Researcher: The nanobody covers a patch of helix and loop, where acidic side chains lie near hydrophobic ones, on a DUF1801 domain-containing protein from a Paracoccaceae bacterium.

The target, possibly one domain of that protein: MLLDPHRLEEQLREATAIDTGVRDAYLTFAHARFPGETTVRPAGHGYIERELRFEAKGDWLYSAVLNQKWVLWYFRKPALNAGLIDPGETKERFPVSEETSRGEIKLRVRGSAEALAVLKWVGAE

The starting nanobody, numbered sequentially rather than by an antibody scheme: QVQLVESGGGLVQAGGSLRLSCAASGSIANVPRTGWYRQAPGKQRELVAAINNDGKIRYADSVKGRFTLSRDNAKNTVYLQMNSLKPEDTAVYYCNVVLGLQYWGQGTQVTVSS

The predicted pose of the binder on its target:
């Protein structure tokens, strides 16, 4: 469930020179529907100006960071540690993904089709 | 909330077979991950077999060629066919479904005697 849709509108208005496919991917993530209690919250803190935080029961499971040429998707440690995402299976499914220095998995997403593939992988629509 | 009910465990001679079943209270057709784990006394829980929503099935190396995971979406049931059982397969076997959270069955004991 998307929280604070006004903040999402502000993010998109403030962001300039965003590729159309990237904008579509970000909106696809923002309107994701999870079968559980996972919420989507537009946020920005410090160095990261515009992101979506995917949170359940106090855990920040995933992040989608808005950039000009891609949405940077993170499978964060709380999701990995909770066994919601297997790192090896995820790297096999998305072979262009990269491991961060903190052991998270990140993936550049450039359009709605890629965004939907990521959402399917995490059990969302 | 997904409830998982396991069945099919028991005592079997080495070289024998068992079929484990896990019935889910809701649809598992499109869940991100469904599978089986096992835990032997004094050891950490380990993956045995899992299927992701890309349709791909993955097995632990120690069970490849002997165990087969299958799923009946109409019955919301996942199976683990275990052939050529060895004493080292002795463990409690747990059904697992990931759907926003991890859901676990209560476990079913498999004991393989020499």
């Amino acid at each position: 469930m998307l929280l604070d849709p006004h903040r999402l509108e502000e993010q998109l208005r403030e962001a300039t020179a965003i590729d159309t496919g990237v904008r579509d991917a970000y909106l696809t993530f923002a309107h994701a529907r999870f079968p559980g209690e996972t919420t989507v919250r537009p946020a920005g803190h410090g160095y990261i100006e515009r992101e979506l935080r995917f949170e359940a029961k106090g855990d920040w499971l995933y992040s989608a960071v808005l950039n000009q040429k891609w949405v940077l998707w993170y499978f964060r440690k709380p999701a990995l540690n909770a066994g919601l995402i297997d790192p090896g299976e995820t790297k096999e499914r998305f072979p262009v993904s990269e491991e961060t220095s903190r052991g998270e998995i990140k993936l550049r997403v450039r359009g709605s089709a890629e965004a939907l593939a990521v959402l399917k992988w995490v059990g969302a629509e | 909330q997904v409830q998982l009910v396991e069945s099919g465990g028991g005592l079997v001679q080495a070289g024998g077979s068992l079929r484990l079943s896990c019935a889910a209270s809701g649809s598992i057709a499109n869940v991100p991950r469904t599978g089986w784990y096992r835990q032997a006394p004094g050891k950490q829980r380990e993956l045995v077999a899992a299927i992701n929503n890309d349709g791909k099935i993955r097995y632990a190396d120690s069970v490849k060629g002997r165990f087969t995971l299958s799923r009946d979406n109409a019955k919301n049931t996942v199976y683990l066919q275990m052939n050529s059982l060895k004493p080292e397969d002795t463990a409690v076997y747990y059904c697992n479904v990931v759907l926003g959270l991890q859901y676990w069955g209560q476990g079913t004991q498999v004991t393989v005697s020499s």

Modeller: All structures and binding outcomes here are computed predictions, not measurements.

Researcher: What does the swap N53Q do? In the binder's CDR2, Asn53 rests against the target's Lys120 and hydrogen-bonds to its backbone.

Modeller: It is predicted to bind far worse, with no reliable pose. Glutamine may be too long for this spot.

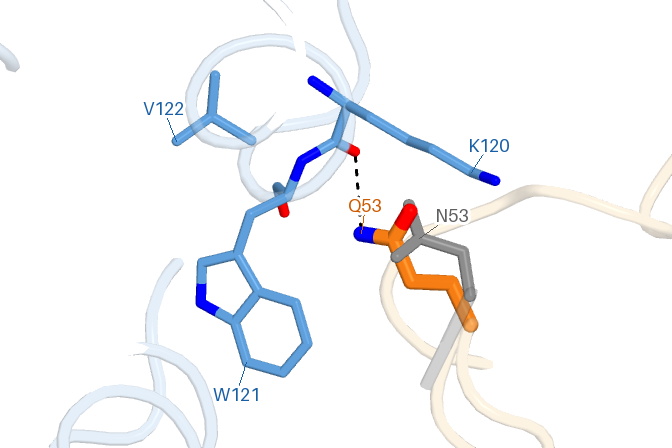
N53Q beside Lys120, Trp121 and Val122, with the old side chain gray, the new one orange and target residues blue. Dashes in these pictures mark polar contacts in a single prediction; the text follows the consensus of the predictions, so the two can differ.

Researcher: And D54L? Asp54, also in CDR2, lies against the target's Trp121.

Modeller: It is predicted to be tolerated, ranking about level, and isn't kept. Leucine touches Trp121 and the target's Arg93, but the binder's Arg33 trades its salt bridge with Glu89 for a hydrogen bond to Gly83's backbone. Gains and losses may cancel.

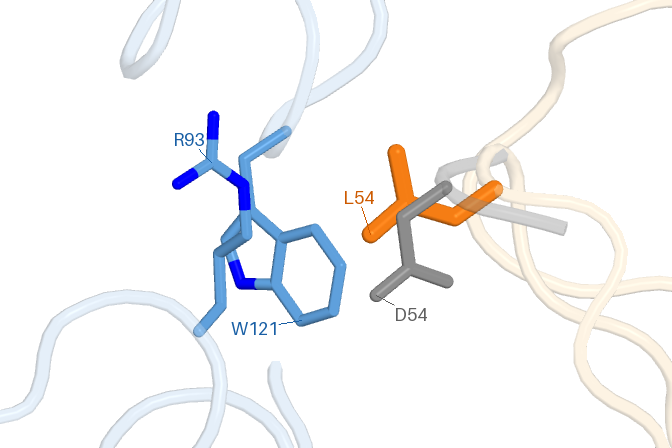
D54L with the target's Arg93 and Trp121.

Researcher: In CDR3, Gly100 grazes the target's Leu84, while Gln102 hydrogen-bonds to Ala82's backbone and touches Gly83. What about G100Y+Q102N?

Modeller: The pair ranks far worse and has no dependable placement. Tyrosine could crowd the loop, or the shorter asparagine could miss Ala82.

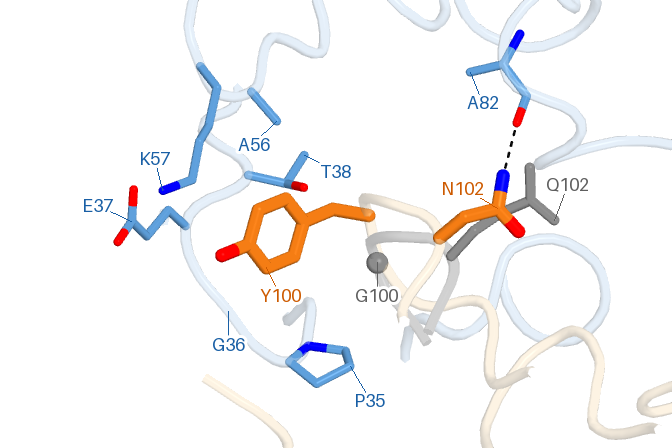
G100Y+Q102N near the target's Pro35, Thr38, Lys57 and Ala82.

Researcher: K56H+L99W? CDR2's Lys56 forms a salt bridge with the target's Glu92, and CDR3's Leu99 sits against its Pro35.

Modeller: That is predicted to be very damaging, leaving the pose uncertain. Lost charge or added bulk could be responsible.

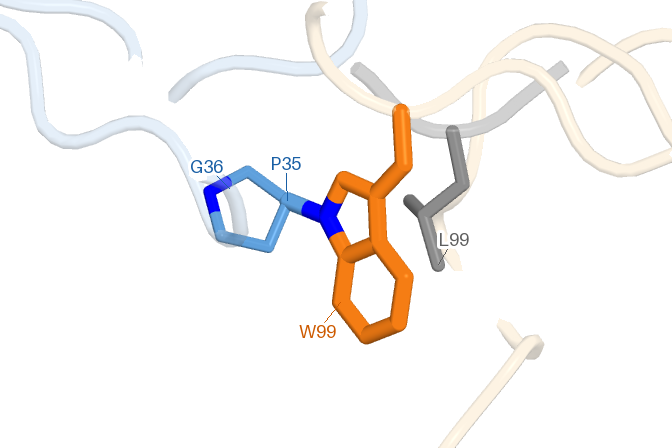
L99W with the target's Pro35 and Gly36.

Researcher: How does D54L+L99K fare, changing the residues against the target's Trp121 and Pro35?

Modeller: It is predicted to bind better and becomes the best design so far. Both contacts persist. The binder's Arg33 again switches to Gly83, Asn53 adds a hydrogen bond to Trp121's backbone, and Arg58 loses its bridge to Glu92. Since D54L alone changes little, Lys99 probably helps, perhaps only in combination. The contacts don't show why.

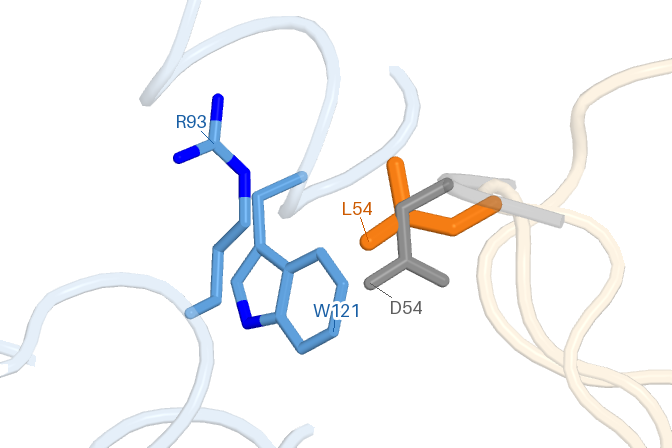
D54L beside the target's Arg93 and Trp121.

Researcher: On that design, what about P32S? Pro32 in CDR1 nestles against the target's Val122 and Gly123.

Modeller: It scores far below the best design so far, without a credible pose. Proline's ring probably supplies both nonpolar contact and loop stiffness, which serine lacks.

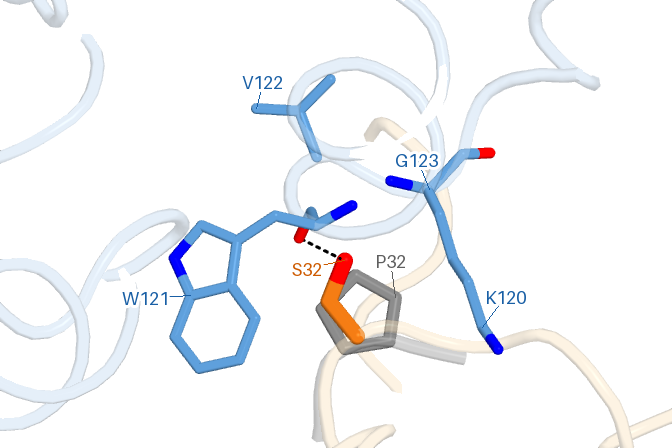
P32S with target residues Lys120 through Gly123.

Researcher: R33F+N52Q? CDR1's Arg33 has that bond to Gly83, and CDR2's Asn52 touches and hydrogen-bonds to the target's Glu89.

Modeller: The variant is predicted to bind much more weakly, and no clear pose emerges. Phenylalanine's side chain cannot donate a hydrogen bond and glutamine moves the amide outward, so either could matter.

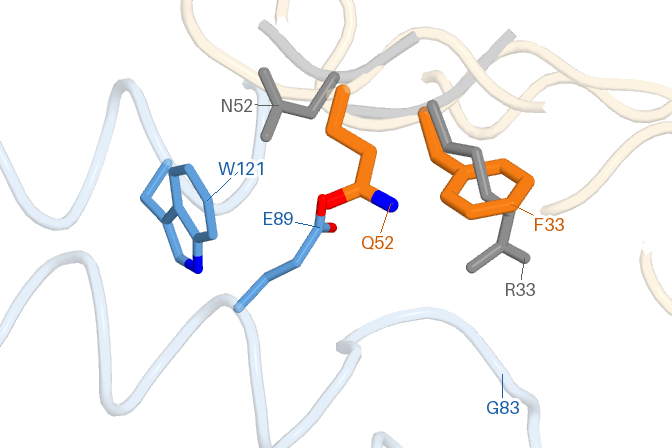
R33F+N52Q laid onto the earlier design's pose, with Gly83, Glu89 and Trp121.

Researcher: Take P32A+L101G. Pro32 meets the target's Val122 and Gly123, and CDR3's Leu101 leans on its Lys57.

Modeller: This ranks far worse, with its placement unresolved. Both swaps remove nonpolar surface and may loosen their loops.

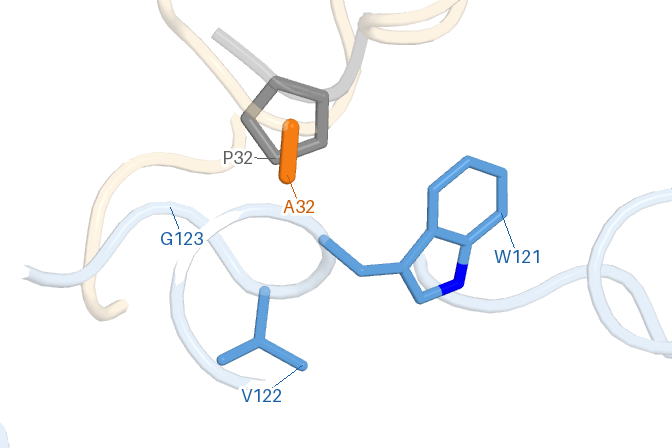
P32A beside the target's Trp121, Val122 and Gly123.

Researcher: What does N52Y do, replacing the amide bonded to the target's Glu89?

Modeller: It is predicted to be highly damaging. The binder shifts, and tyrosine settles against the target's Ile85 and Asp86. Despite some new contacts, the Asn53 bond to Lys120 and the Lys56 bridge to Glu92 disappear. The ring seems too large for the original arrangement.

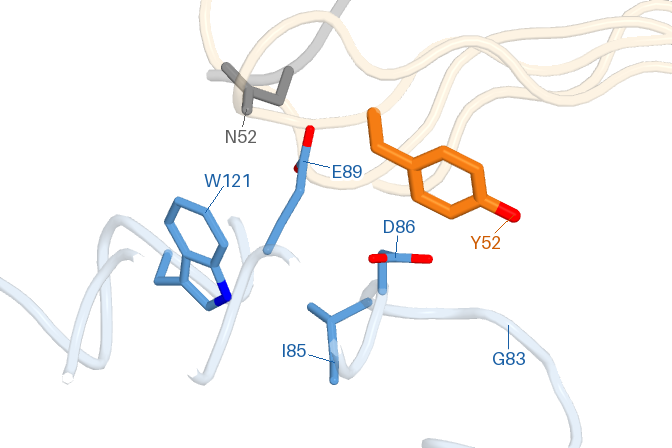
N52Y among the target's Gly83, Ile85, Asp86, Glu89 and Trp121.

Researcher: And R33H, at the residue bonded to the target's Gly83 backbone?

Modeller: It is predicted to bind far worse, and its position is uncertain. Histidine is shorter and mostly uncharged, so it may lack the reach or the attraction to this acidic area.

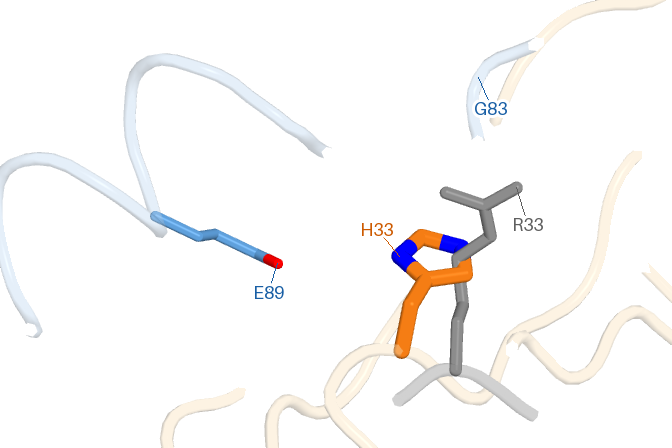
R33H with the target's Gly83 and Glu89.

Researcher: P32D+K99L changes the residues facing the target's Val122 and Gly123, and its Pro35. How does it compare?

Modeller: It scores far below the best design so far and lacks a trustworthy pose. Leu99 is compatible with a pose in earlier designs, so suspicion falls on aspartate, a charge in a nonpolar spot.

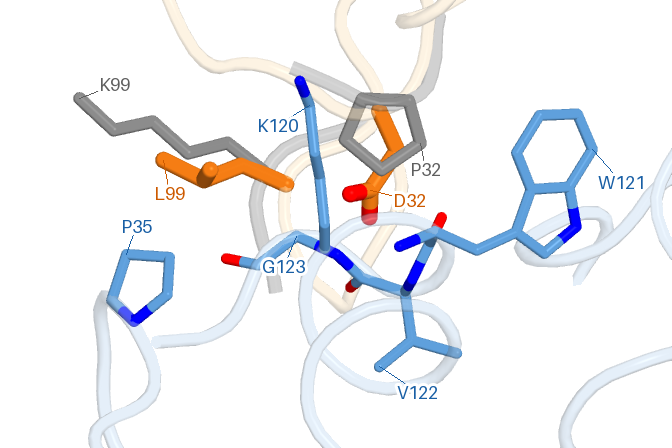
P32D+K99L laid onto the earlier design's pose, with Pro35 and Lys120 through Gly123.

Researcher: What about N52R, where asparagine bonds to the target's Glu89?

Modeller: It ranks far worse, with no convincing pose. Arginine complements glutamate's charge, but like tyrosine it probably needs more room than is available.

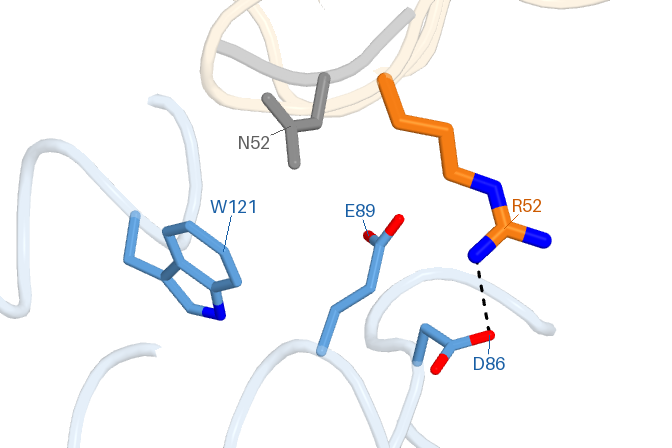
N52R near the target's Asp86, Glu89 and Trp121.

Researcher: R58T+G100N? CDR2's Arg58 forms salt bridges with the target's Asp86 and Glu89, while Gly100 brushes its Pro35 and Leu84.

Modeller: The pair is predicted to bind much more weakly. Asn100 contacts the target's Phe34 and Pro35 and hydrogen-bonds to Thr38, but Thr58 hardly reaches Glu89. The lost bridges may outweigh those gains, though replacing glycine could itself be costly.

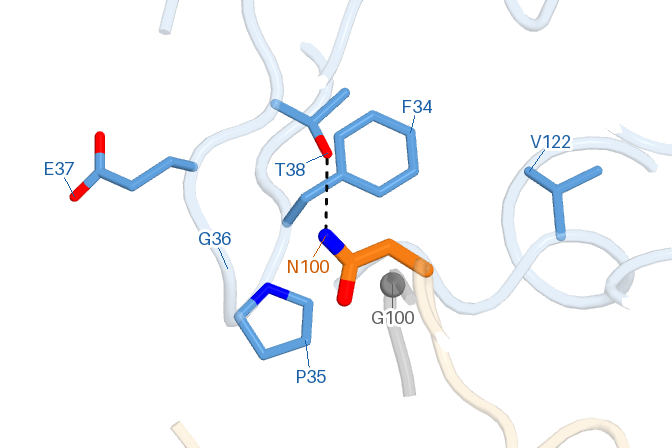
G100N with target residues Phe34 through Thr38, and Val122.

Researcher: How about L101W? Leu101 rests on the target's Lys57.

Modeller: It is predicted to bind more tightly and is carried forward. Tryptophan keeps Lys57 and reaches the target's Ala56, Leu61, Ala82 and Leu84. Its broad ring likely covers a hydrophobic patch that leucine leaves exposed.

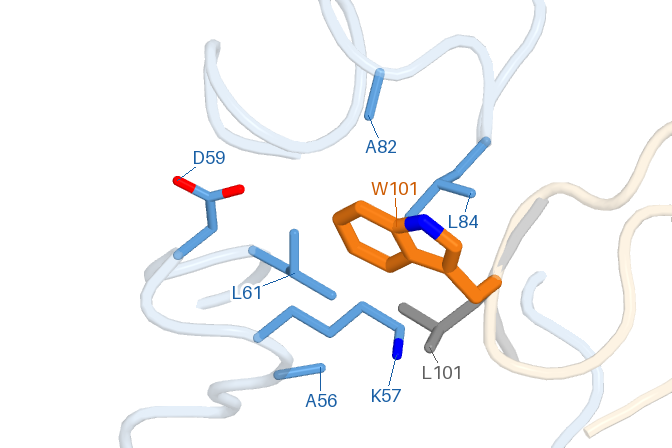
L101W among the target's Ala56, Lys57, Leu61, Ala82 and Leu84.

Researcher: T34A+N53T? CDR1's Thr34 has no consistent target contact, while Asn53 touches the target's Trp121 and bonds to the backbone there and at Lys120.

Modeller: This is predicted to be advantageous and becomes the best design so far. Ala34 still makes no steady contact, and Thr53 fits against Lys120 and Trp121 without those hydrogen bonds. Compact size may matter more than bonding here, which would also fit glutamine's result. Neither swap can be credited alone.

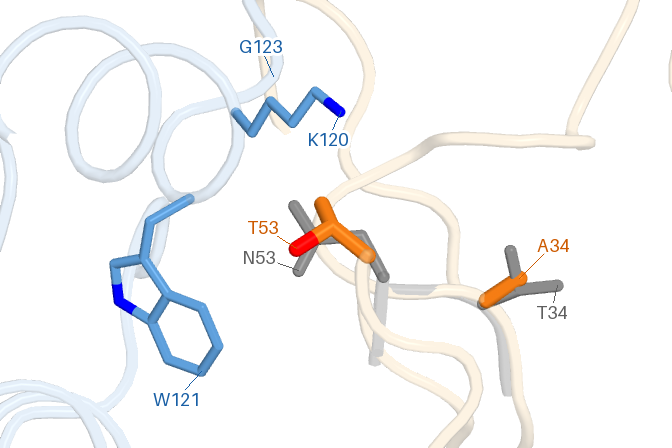
T34A+N53T, with the target's Lys120, Trp121 and Gly123.

Researcher: And G100V? Gly100 only skims the target's Pro35, Thr38 and Leu84.

Modeller: The variant ranks far worse and finds no settled pose. The loop may need glycine's small size or backbone freedom, consistent with the tyrosine and asparagine trials.

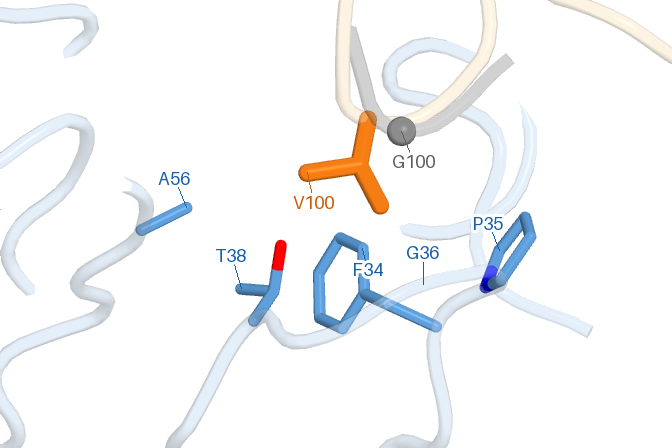
G100V laid onto the earlier design's pose, near Phe34, Pro35, Thr38 and Ala56.

Researcher: P32G+R33W changes the proline against the target's Val122 and Gly123 and the arginine bonded to its Gly83. What happens?

Modeller: It is predicted to bind far worse, with the pose in doubt. Lost stiffness, lost charge or added bulk could each contribute.

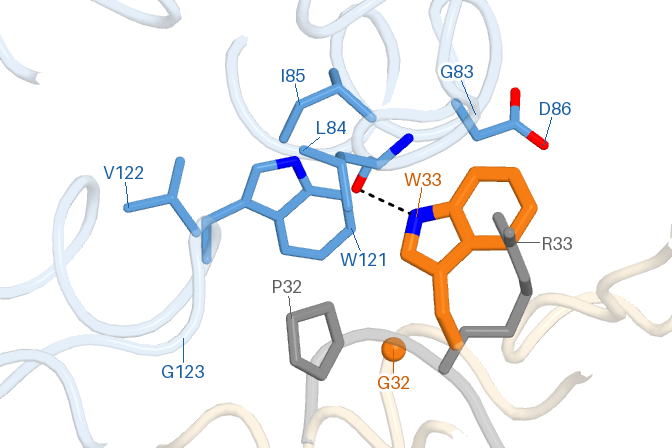
P32G+R33W near the target's Gly83 through Asp86 and Trp121 through Gly123.

Researcher: What about L54K, where leucine lies on the target's Trp121?

Modeller: That is predicted to be severely damaging, with no firm pose. Aspartate and leucine are both accommodated, so the trouble may be lysine's length or its positive charge near the target's Arg93.

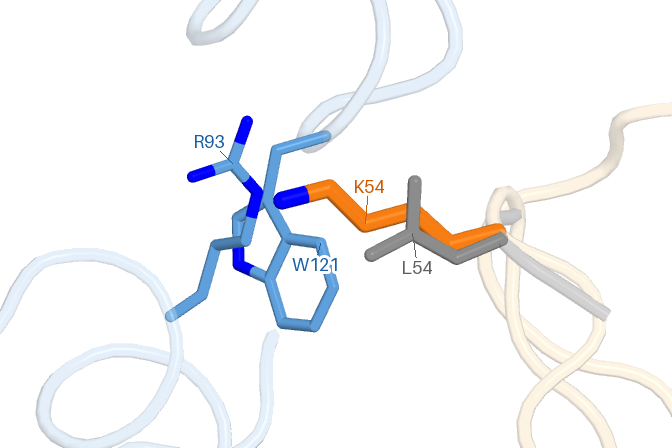
L54K laid onto the earlier design's pose, with Arg93 and Trp121.

Researcher: Which design is best overall?

Modeller: T34A+N53T+D54L+L99K+L101W, which is predicted to bind far better than the start and has a confidently modelled interface.

Its sequence: QVQLVESGGGLVQAGGSLRLSCAASGSIANVPRAGWYRQAPGKQRELVAAINTLGKIRYADSVKGRFTLSRDNAKNTVYLQMNSLKPEDTAVYYCNVVKGWQYWGQGTQVTVSS

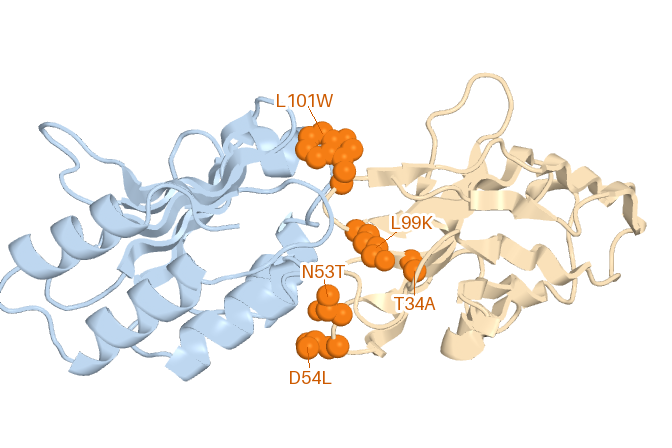
The whole final complex, target pale blue and binder pale orange, with side chains that differ from the start as orange spheres.

Researcher: So what does this target want from a binder?

Modeller: The predictions favor a large aromatic at binder position 101, over the target's Leu61, Ala82 and Leu84, beside a glycine at 100. They favor proline at 32 against Val122 and Gly123, arginine at 33 reaching Gly83's backbone, and a small amide at 52 for Glu89. Around the target's Trp121, a compact residue fits at 53 and leucine at 54.

With less certainty, since these positions change only in pairs, they favor Lys56 and Arg58 facing the target's acidic Glu92, Asp86 and Glu89, Lys99 on its Pro35, and Gln102 at its Ala82 backbone. They argue against replacing the binder's Pro32, Arg33 or Gly100, enlarging 52 or 53, and putting lysine at 54.